# Nanobody substitutions against a Bacteroidota HPt domain

The target was an HPt domain-containing protein from unclassified Bacteroidota.

Target sequence: MSTQEPKPYNLKKLSGFLGDDPQQVVEMIGLFLETIPPELVLLKENAARGCFDEVATIAHRIKPSLDVFDLQQAMKVIRTLELFSKDGATQREVPALVEELTVTLQYALKIMADELRH

Starting nanobody, numbered sequentially rather than by an antibody scheme: QVQLQESGGGLVQAGGSLRLSCTYSGQTSSLYMIGWFRQAPGKERETVATINLQVDFTQYADAVKGRFTISRDNAKDTVYLEMNSLKPEDTAVYYCASLTTDDDEPAEINWGQGTQVTVSS

In silico complex, binder last:
């Protein structure tokens, strides 16, 4: 891991709530790894089909999970994605935002999965 | 923010059952997780069970697996803890707490006032 690339996530919010139960934190990471990739597939499919109201719905649905893991870069992208999906003047930018979100989250998912193995 | 009110505690004989309720109100769109915690006299507070409200994912401490069930009723803005096969070592004050998600800094954990559960032999 490069010292120039800080971790894309942290566990402060979850650990503050779950306290001394690291197993529950690990299970929450596992849940994130299991549930986010299918959501990204749905985002790409709906953006490609021009179903922008569904893109906004999906973005709204996954945003809390990104916040809990403090995925700050992904949060910036997903907020813009949700907003732009609701406005016809900005909808042409939605496919690119979905791709940016996908790249951002795939990197985070890889790091999180590697850390679970250790 | 989010307010939490517990109810349902009381005195029960070993082997008995109780159902605790945690009613939540306020800015409930920010709720991410709700959990039950307990603190026995002279001991540190411990996690009992949690529910992720996004996908209804539930988790349990080992000591209560198979005996306790966390669930929710969206129509009543309530999370339940059904406690079966109660043992004297389950005696504690039980607290409901919430973890919220917001665009700002992580919201503080919101705690209820606690409800006493006493299991007699």
């Amino acid at each position: 891991m490069s010292t120039q690339e800080p971790k894309p996530y942290n566990l402060k919010k979850l650990s503050g709530f779950l306290g001394d139960d690291p197993q529950q934190v690990v299970e929450m990471i596992g849940l994130f790894l299991e549930t986010i990739p299918p959501e990204l597939v749905l985002l790409k499919e709906n953006a490609a089909r021009g179903c922008f109201d569904e893109v906004a719905t999906i973005a709204h649905r996954i945003k809390p999970s990104l916040d809990v893991f403090d995925l700050q870069q992904a949060m910036k992208v997903i907020r813009t994605l949700e907003l732009f999906s609701k406005d016809g003047a900005t909808q042409r930018e939605v496919p690119a935002l979905v791709e940016e979100l996908t790249v951002t989250l795939q990197y985070a998912l890889k790091i999180m999965a590697d850390e679970l193995r250790h | 923010q989010v307010q939490l009110q517990e109810s349902g505690g009381g005195l029960v004989q070993a082997g008995g059952s109780l159902r605790l309720s945690c009613t939540y109100s306020g800015q409930t769109s920010s709720l991410y997780m709700i959990g039950w915690f307990r603190q026995a006299p002279g001991k540190e507070r411990e996690t009992v069970a949690t529910i992720n409200l996004q996908v209804d994912f539930t988790q349990y401490a080992d000591a209560v697996k198979g005996r306790f069930t966390i669930s929710r009723d969206n129509a009543k803005d309530t999370v339940y803890l059904e406690m079966n096969s109660l043992k004297p070592e389950d005696t504690a004050v039980y607290y409901c707490a919430s973890l919220t998600t917001d665009d700002d800094e992580p919201a503080e954990i919101n705690w209820g006032q606690g409800t006493q559960v006493t299991v007699s032999s």

Every structure and binding outcome here was predicted, and nothing was measured.

## CDR3 and CDR2 contacts

Predicted binding was reduced by T101E in CDR3, so the starting nanobody remained the template, the best design so far. Threonine had rested against target P64, D67 and V68. Glutamate reached target K63 but left V68 and put a negative charge beside D67, a likely source of repulsion. Binder D103 also lost its salt bridge to target R79.

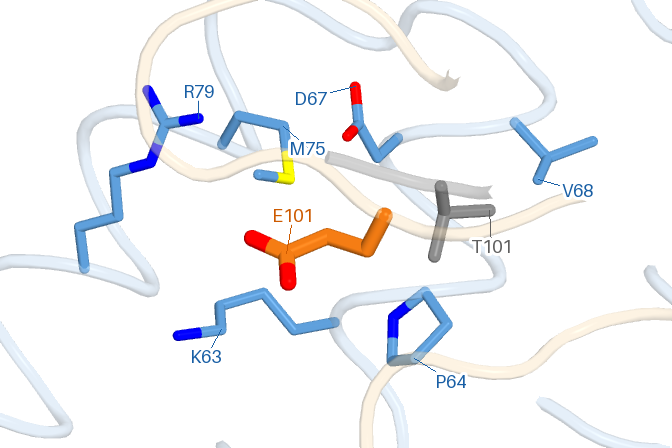
T101E near target K63, P64, D67, V68 and R79, with the old side chain gray, the new one orange and the target's residues blue. Here and below, any dashes link polar atoms that lie close in one sampled model; only those that persist from model to model count as bonds in the text.

The CDR2 mutant V55R was a better predicted binder and became the template. Valine had touched target L31, whereas the longer arginine lay along target T35 and formed a salt bridge with E39. That charge pair plausibly outweighed the small losses around target P64 and S65.

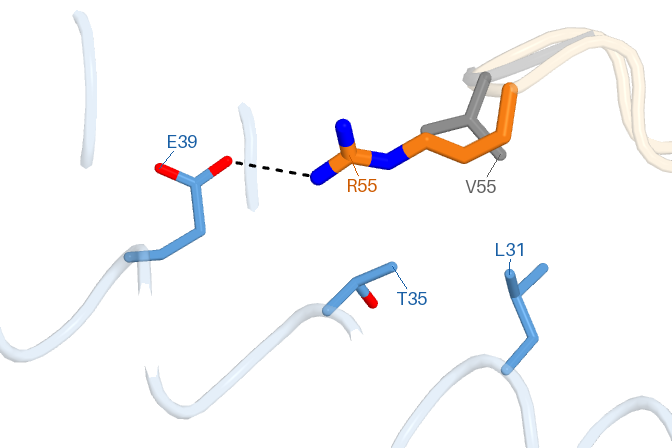
V55R with target L31, T35 and E39.

## Side chains around target M28 and F17

F57L/I109L greatly reduced predicted binding. In the template, CDR2's F57 covered target E27, M28 and L31, while CDR3's I109 met target F17. The mutant could not be placed reliably on the target. Both substitutions preserved hydrophobic character, which suggests that shape mattered at one or both sites.

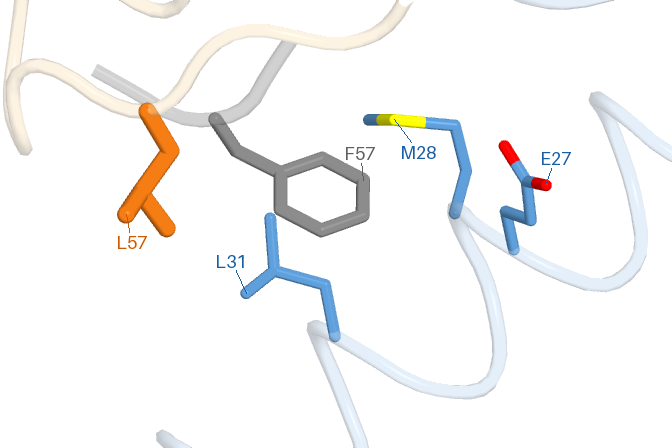
F57L with target E27, M28 and L31.

Y32L, in CDR1, gave a much poorer predicted binder. Tyrosine had spanned target M28, P64 and V68, and with leucine no dependable complex emerged. A broad aromatic ring probably bridges these nonpolar side chains in a way that a shorter, branched one cannot.

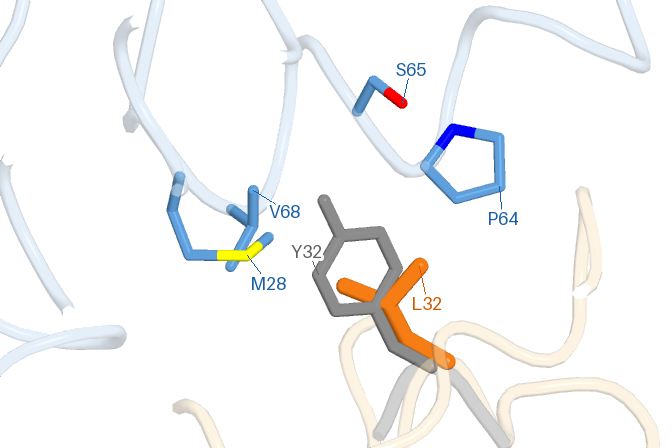
Y32L with target M28, P64, S65 and V68.

With L99S/T101R in CDR3, predicted binding was sharply reduced. Binder L99 had leaned on target F17, and T101 on target D67 and V68. Although arginine might seem a natural partner for D67, the mutant had no convincing binding position. Either the loss of leucine's nonpolar surface or arginine's bulk could have been responsible.

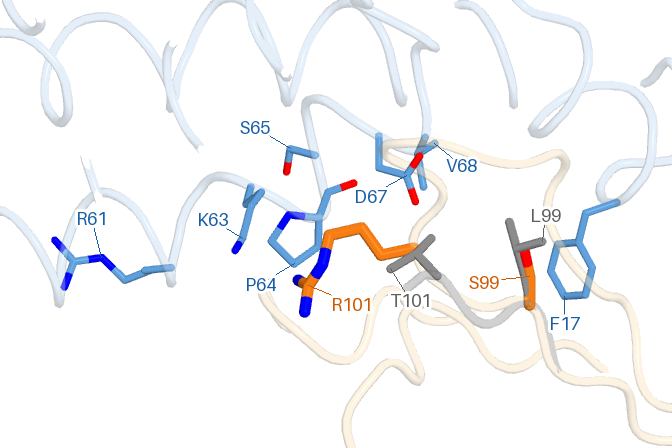
L99S/T101R laid onto the earlier design's pose, with target F17, K63, P64, D67 and V68.

Q54R/A107I was a far poorer predicted binder, and its pose shifted. In CDR2, Q54 had touched target P64, but arginine found no stable partner. In CDR3, A107 had sat by target K13, whereas isoleucine lay among target M28, L31, F32, V68 and F69, its backbone hydrogen-bonding to S65. This nonpolar setting looked suitable, but the rearrangement cost contacts at binder T50, N52 and F57.

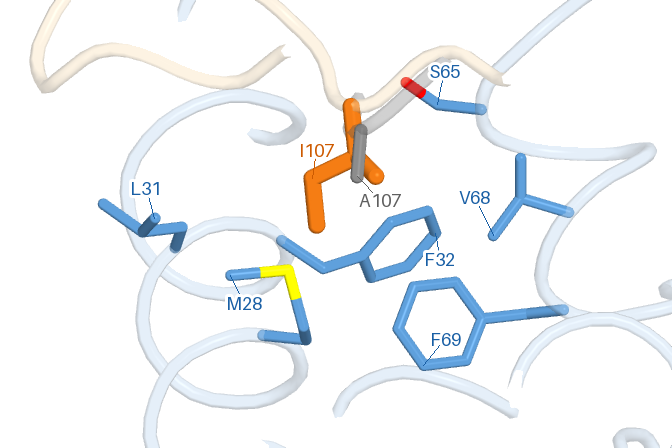
A107I with target M28, L31, F32, S65, V68 and F69, the old binder laid onto the new pose.

Predicted binding was reduced by L99W. Tryptophan kept leucine's contact with target F17 and extended to K13, L14 and V68. However, binder Y32 and N52 came away from target M28, and binder T50 lost its hydrogen bond to target Q24. The larger ring may have gained local contact at the expense of the surrounding fit.

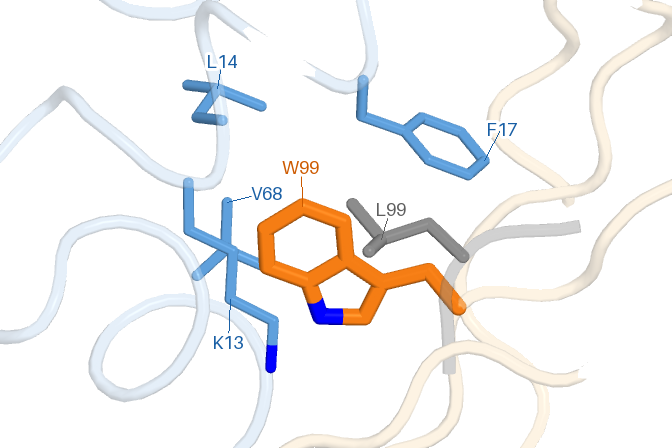
L99W with target K13, L14, F17 and V68.

The neighboring substitution S98F left predicted binding much reduced. Serine only grazed target F17, and phenylalanine did no more. Meanwhile, binder F57 withdrew from target E27 and M28, binder Q54 left target P64, and framework E44 approached the like-charged target D20. The added bulk seemed to disturb the interface without contributing to it.

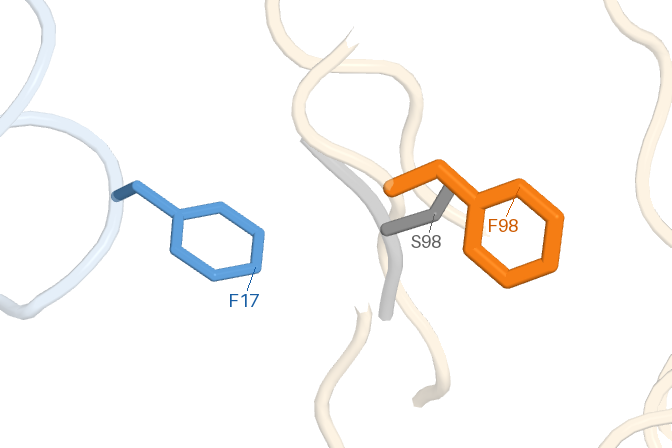
S98F with target F17.

F57M/A107M also made a much poorer predicted binder. Of the target residues beneath phenylalanine, methionine 57 kept L31 but gave up E27 and M28. Methionine 107 added target V68 to the existing K13 contact. Losing the flat ring was a plausible cause, though the two substitutions were not separated.

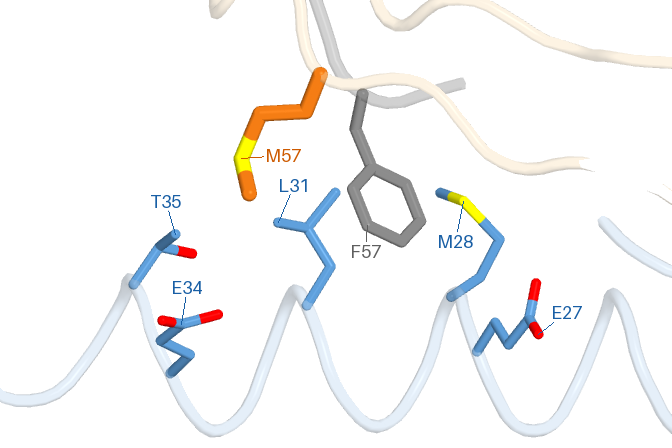
F57M with target E27, M28, L31, E34 and T35.

Predicted binding was heavily reduced by G35D in CDR1. Glycine had been just within reach of target F17, and the aspartate mutant yielded no trustworthy pose. The substitution probably forced a charged group into a tight, nonpolar space where it would be poorly solvated.

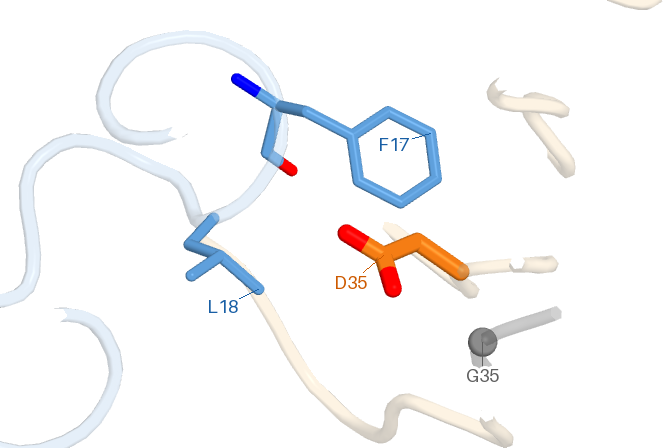
G35D with target F17 and L18.

## CDR2 and neighboring CDR3 sites

R55G produced a far poorer predicted binder. Arginine's contact with target T35 and its salt bridge to E39 disappeared, and glycine offered no lasting replacement. Binder T50, N52 and Q54 lost interactions too, suggesting that a side chain at 55 helped seat the whole loop.

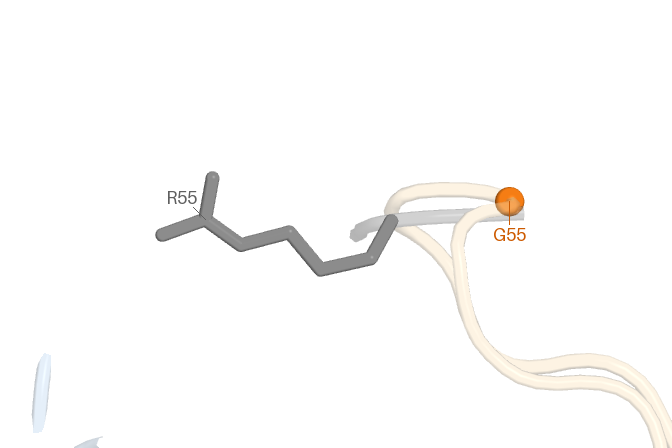
R55G, with the old binder laid onto the new pose and no target residue close enough to be drawn.

N52S reduced predicted binding. Asparagine had pressed against target M28, which the shorter serine scarcely reached. Binder Q59 gained hydrogen bonds to target E27 and the Q24 backbone, but these apparently did not make up for the looser fit and the lost bond between binder T50 and target Q24.

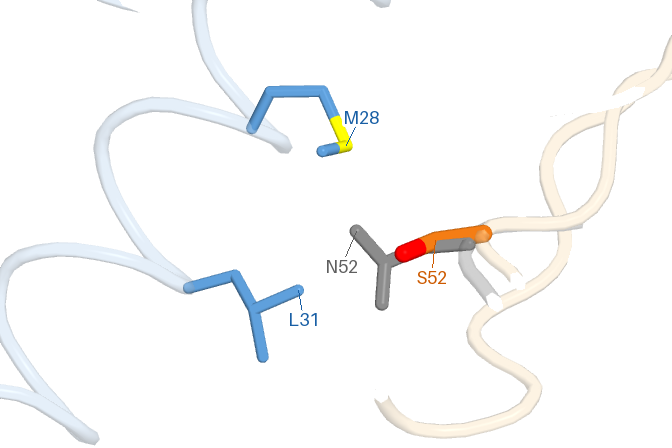
N52S with target M28 and L31.

For Q59Y/D102L, predicted binding was greatly reduced. CDR2's Q59 had lain against target Q24 and M28. Tyrosine kept Q24, reached E27 and hydrogen-bonded to D21, but left M28, as did binder Y32 and N52. Position 102 in CDR3 remained marginal to target D67. Uncovering M28 may have been the main cost, though neither substitution was tested alone.

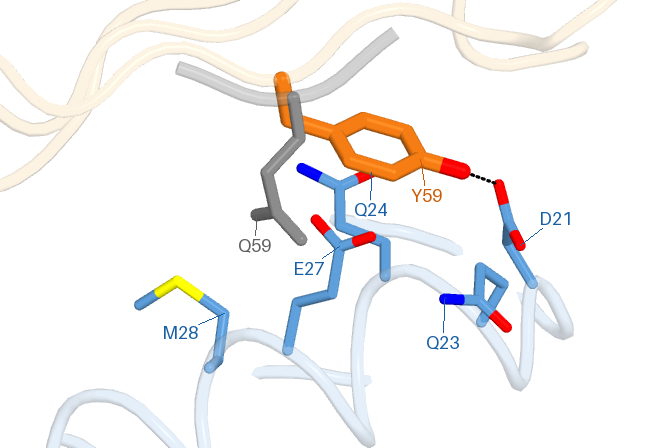
Q59Y with target D21, Q23, Q24, E27 and M28.

S98L/L99W was a much poorer predicted binder. Both binder positions had faced target F17, serine loosely and leucine closely, and enlarging them left no credible complex. Since L99W alone had retained a pose, the extra bulk at 98 probably compounded the problem.

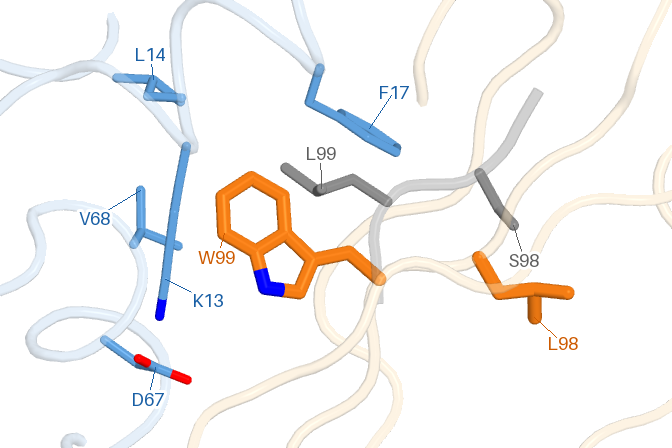
S98L/L99W with target K13, L14, F17, D67 and V68.

R55H/A107V improved predicted binding and was carried forward as the template. Histidine gave up the salt bridge to target E39 but touched both L31 and T35, combining the surfaces that valine and arginine had reached separately. Valine 107 stayed against target K13, and binder T101 regained target P64 as binder Q54 left it. The salt bridge was evidently dispensable here, though the gain could not be assigned to either substitution.

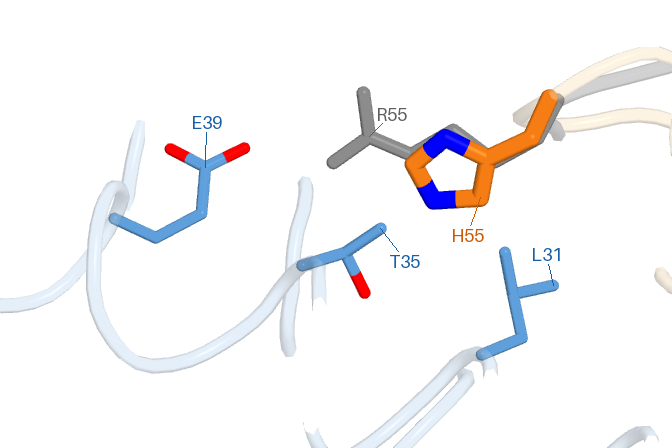
R55H with target L31, T35 and E39.

## Aromatic contacts and the CDR3 loop

Predicted binding was strongly reduced in F57I/I109N. Like methionine before it, isoleucine 57 held only target L31, abandoning E27 and M28. Asparagine 109 still met target F17 and added a hydrogen bond to the G16 backbone, but binder T47 and T50 lost their hold on target D20 and L18, respectively. The new polar bond was probably a poor exchange for the lost packing.

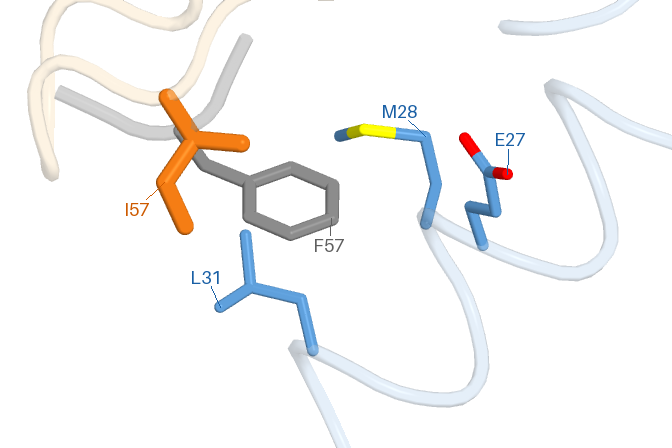
F57I with target E27, M28 and L31.

Y32G/I109E gave a far poorer predicted binder. It removed the ring that had covered target M28, P64, S65 and V68, and put a charge where isoleucine had met target F17. No reliable pose resulted. Given the Y32L outcome, losing tyrosine might have been enough by itself.

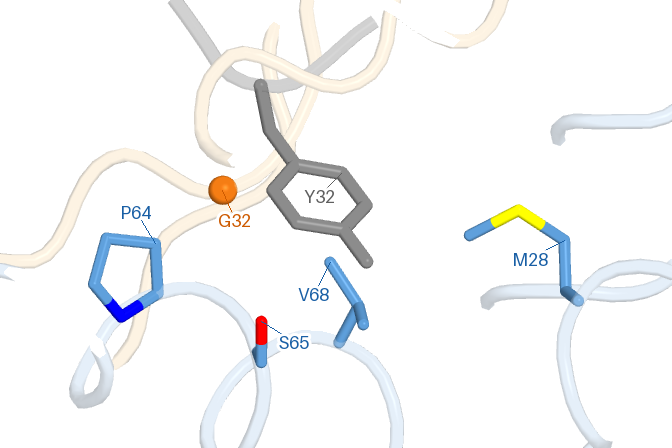
Y32G with target M28, P64, S65 and V68.

T101S/D102S was a better predicted binder and replaced the template. Serine 101 let go of target V68, stayed against P64 and D67, and gained a hydrogen bond to D67. Position 102 still only brushed target D67 but no longer carried the same charge. Binder V107 also reached D67, while binder D103 lost some contact with target K63 and R79. Small neutral hydroxyls plausibly suited this acidic spot, although their separate contributions were unknown.

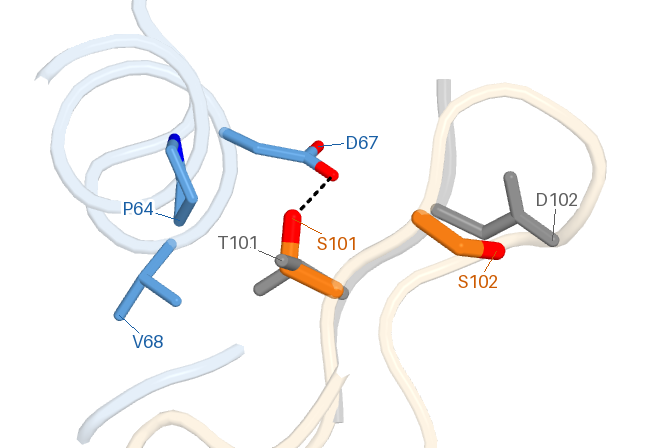
T101S/D102S with target P64, D67 and V68.

With Y32E/Q54Y, predicted binding was drastically reduced. Glutamate replaced the ring over target M28, P64, S65 and V68, while tyrosine replaced a glutamine that had hydrogen-bonded to the target R61 backbone. The mutant's placement was too uncertain to read contacts from. A charge on that largely nonpolar patch was a likely liability, but Q54Y may have contributed.

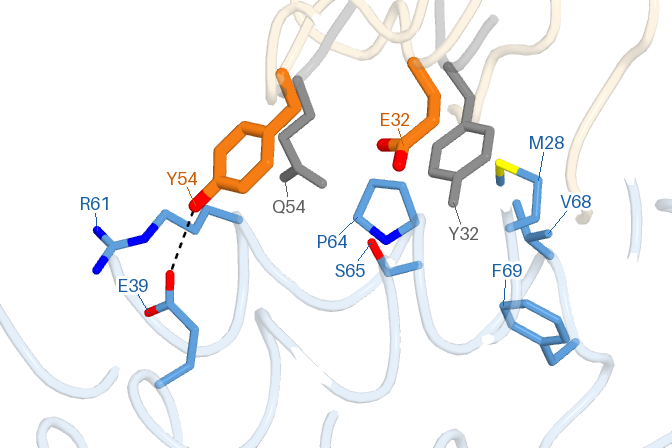
Y32E/Q54Y with target M28, R61, P64, S65 and V68.

## What the target wants from a binder

The best design carried V55H/T101S/D102S/A107V. It was a far better predicted binder than the starting nanobody, and its interface was modelled with confidence.

Final sequence: QVQLQESGGGLVQAGGSLRLSCTYSGQTSSLYMIGWFRQAPGKERETVATINLQHDFTQYADAVKGRFTISRDNAKDTVYLEMNSLKPEDTAVYYCASLTSSDDEPVEINWGQGTQVTVSS

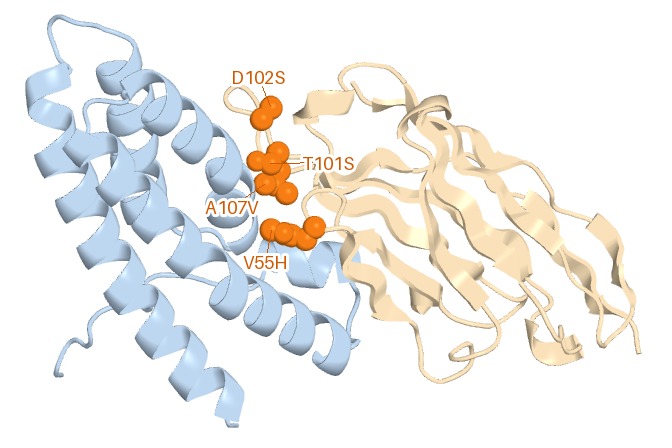
The whole final complex, with the target pale blue, the binder pale orange and side chains that differ from the start as orange spheres.

The predictions favor close nonpolar coverage of the target's helical face. Binder Y32 spanned target M28, P64, S65 and V68, and binder F57 covered target E27, M28 and L31. Every mutant lacking either ring was a much poorer predicted binder, although only Y32 was replaced alone. Target F17 was surrounded by binder M33, F37, L99 and I109, which argues for hydrophobic side chains there, with leucine preferred to tryptophan at 99.

Around this core, the predictions favor a binder side chain at 55 that reaches target T35, such as histidine or arginine, and asparagine over serine at 52. Small neutral polar residues at binder 101 and 102 appeared to suit target D67, and valine at binder 107 fitted beside target K13, D67 and V68. Hydrogen bonds from binder T47, T50, Q54 and Q59 to target L18, Q24 and R61, mostly to the backbone, completed the interface, along with a salt bridge from binder D103 to target K63.

The predictions disfavor bulk at binder 98, aspartate in place of binder G35, glycine at binder 55 and an acidic side chain at binder 101. New local contacts did not pay off in mutants that also loosened the binder's hold on target M28.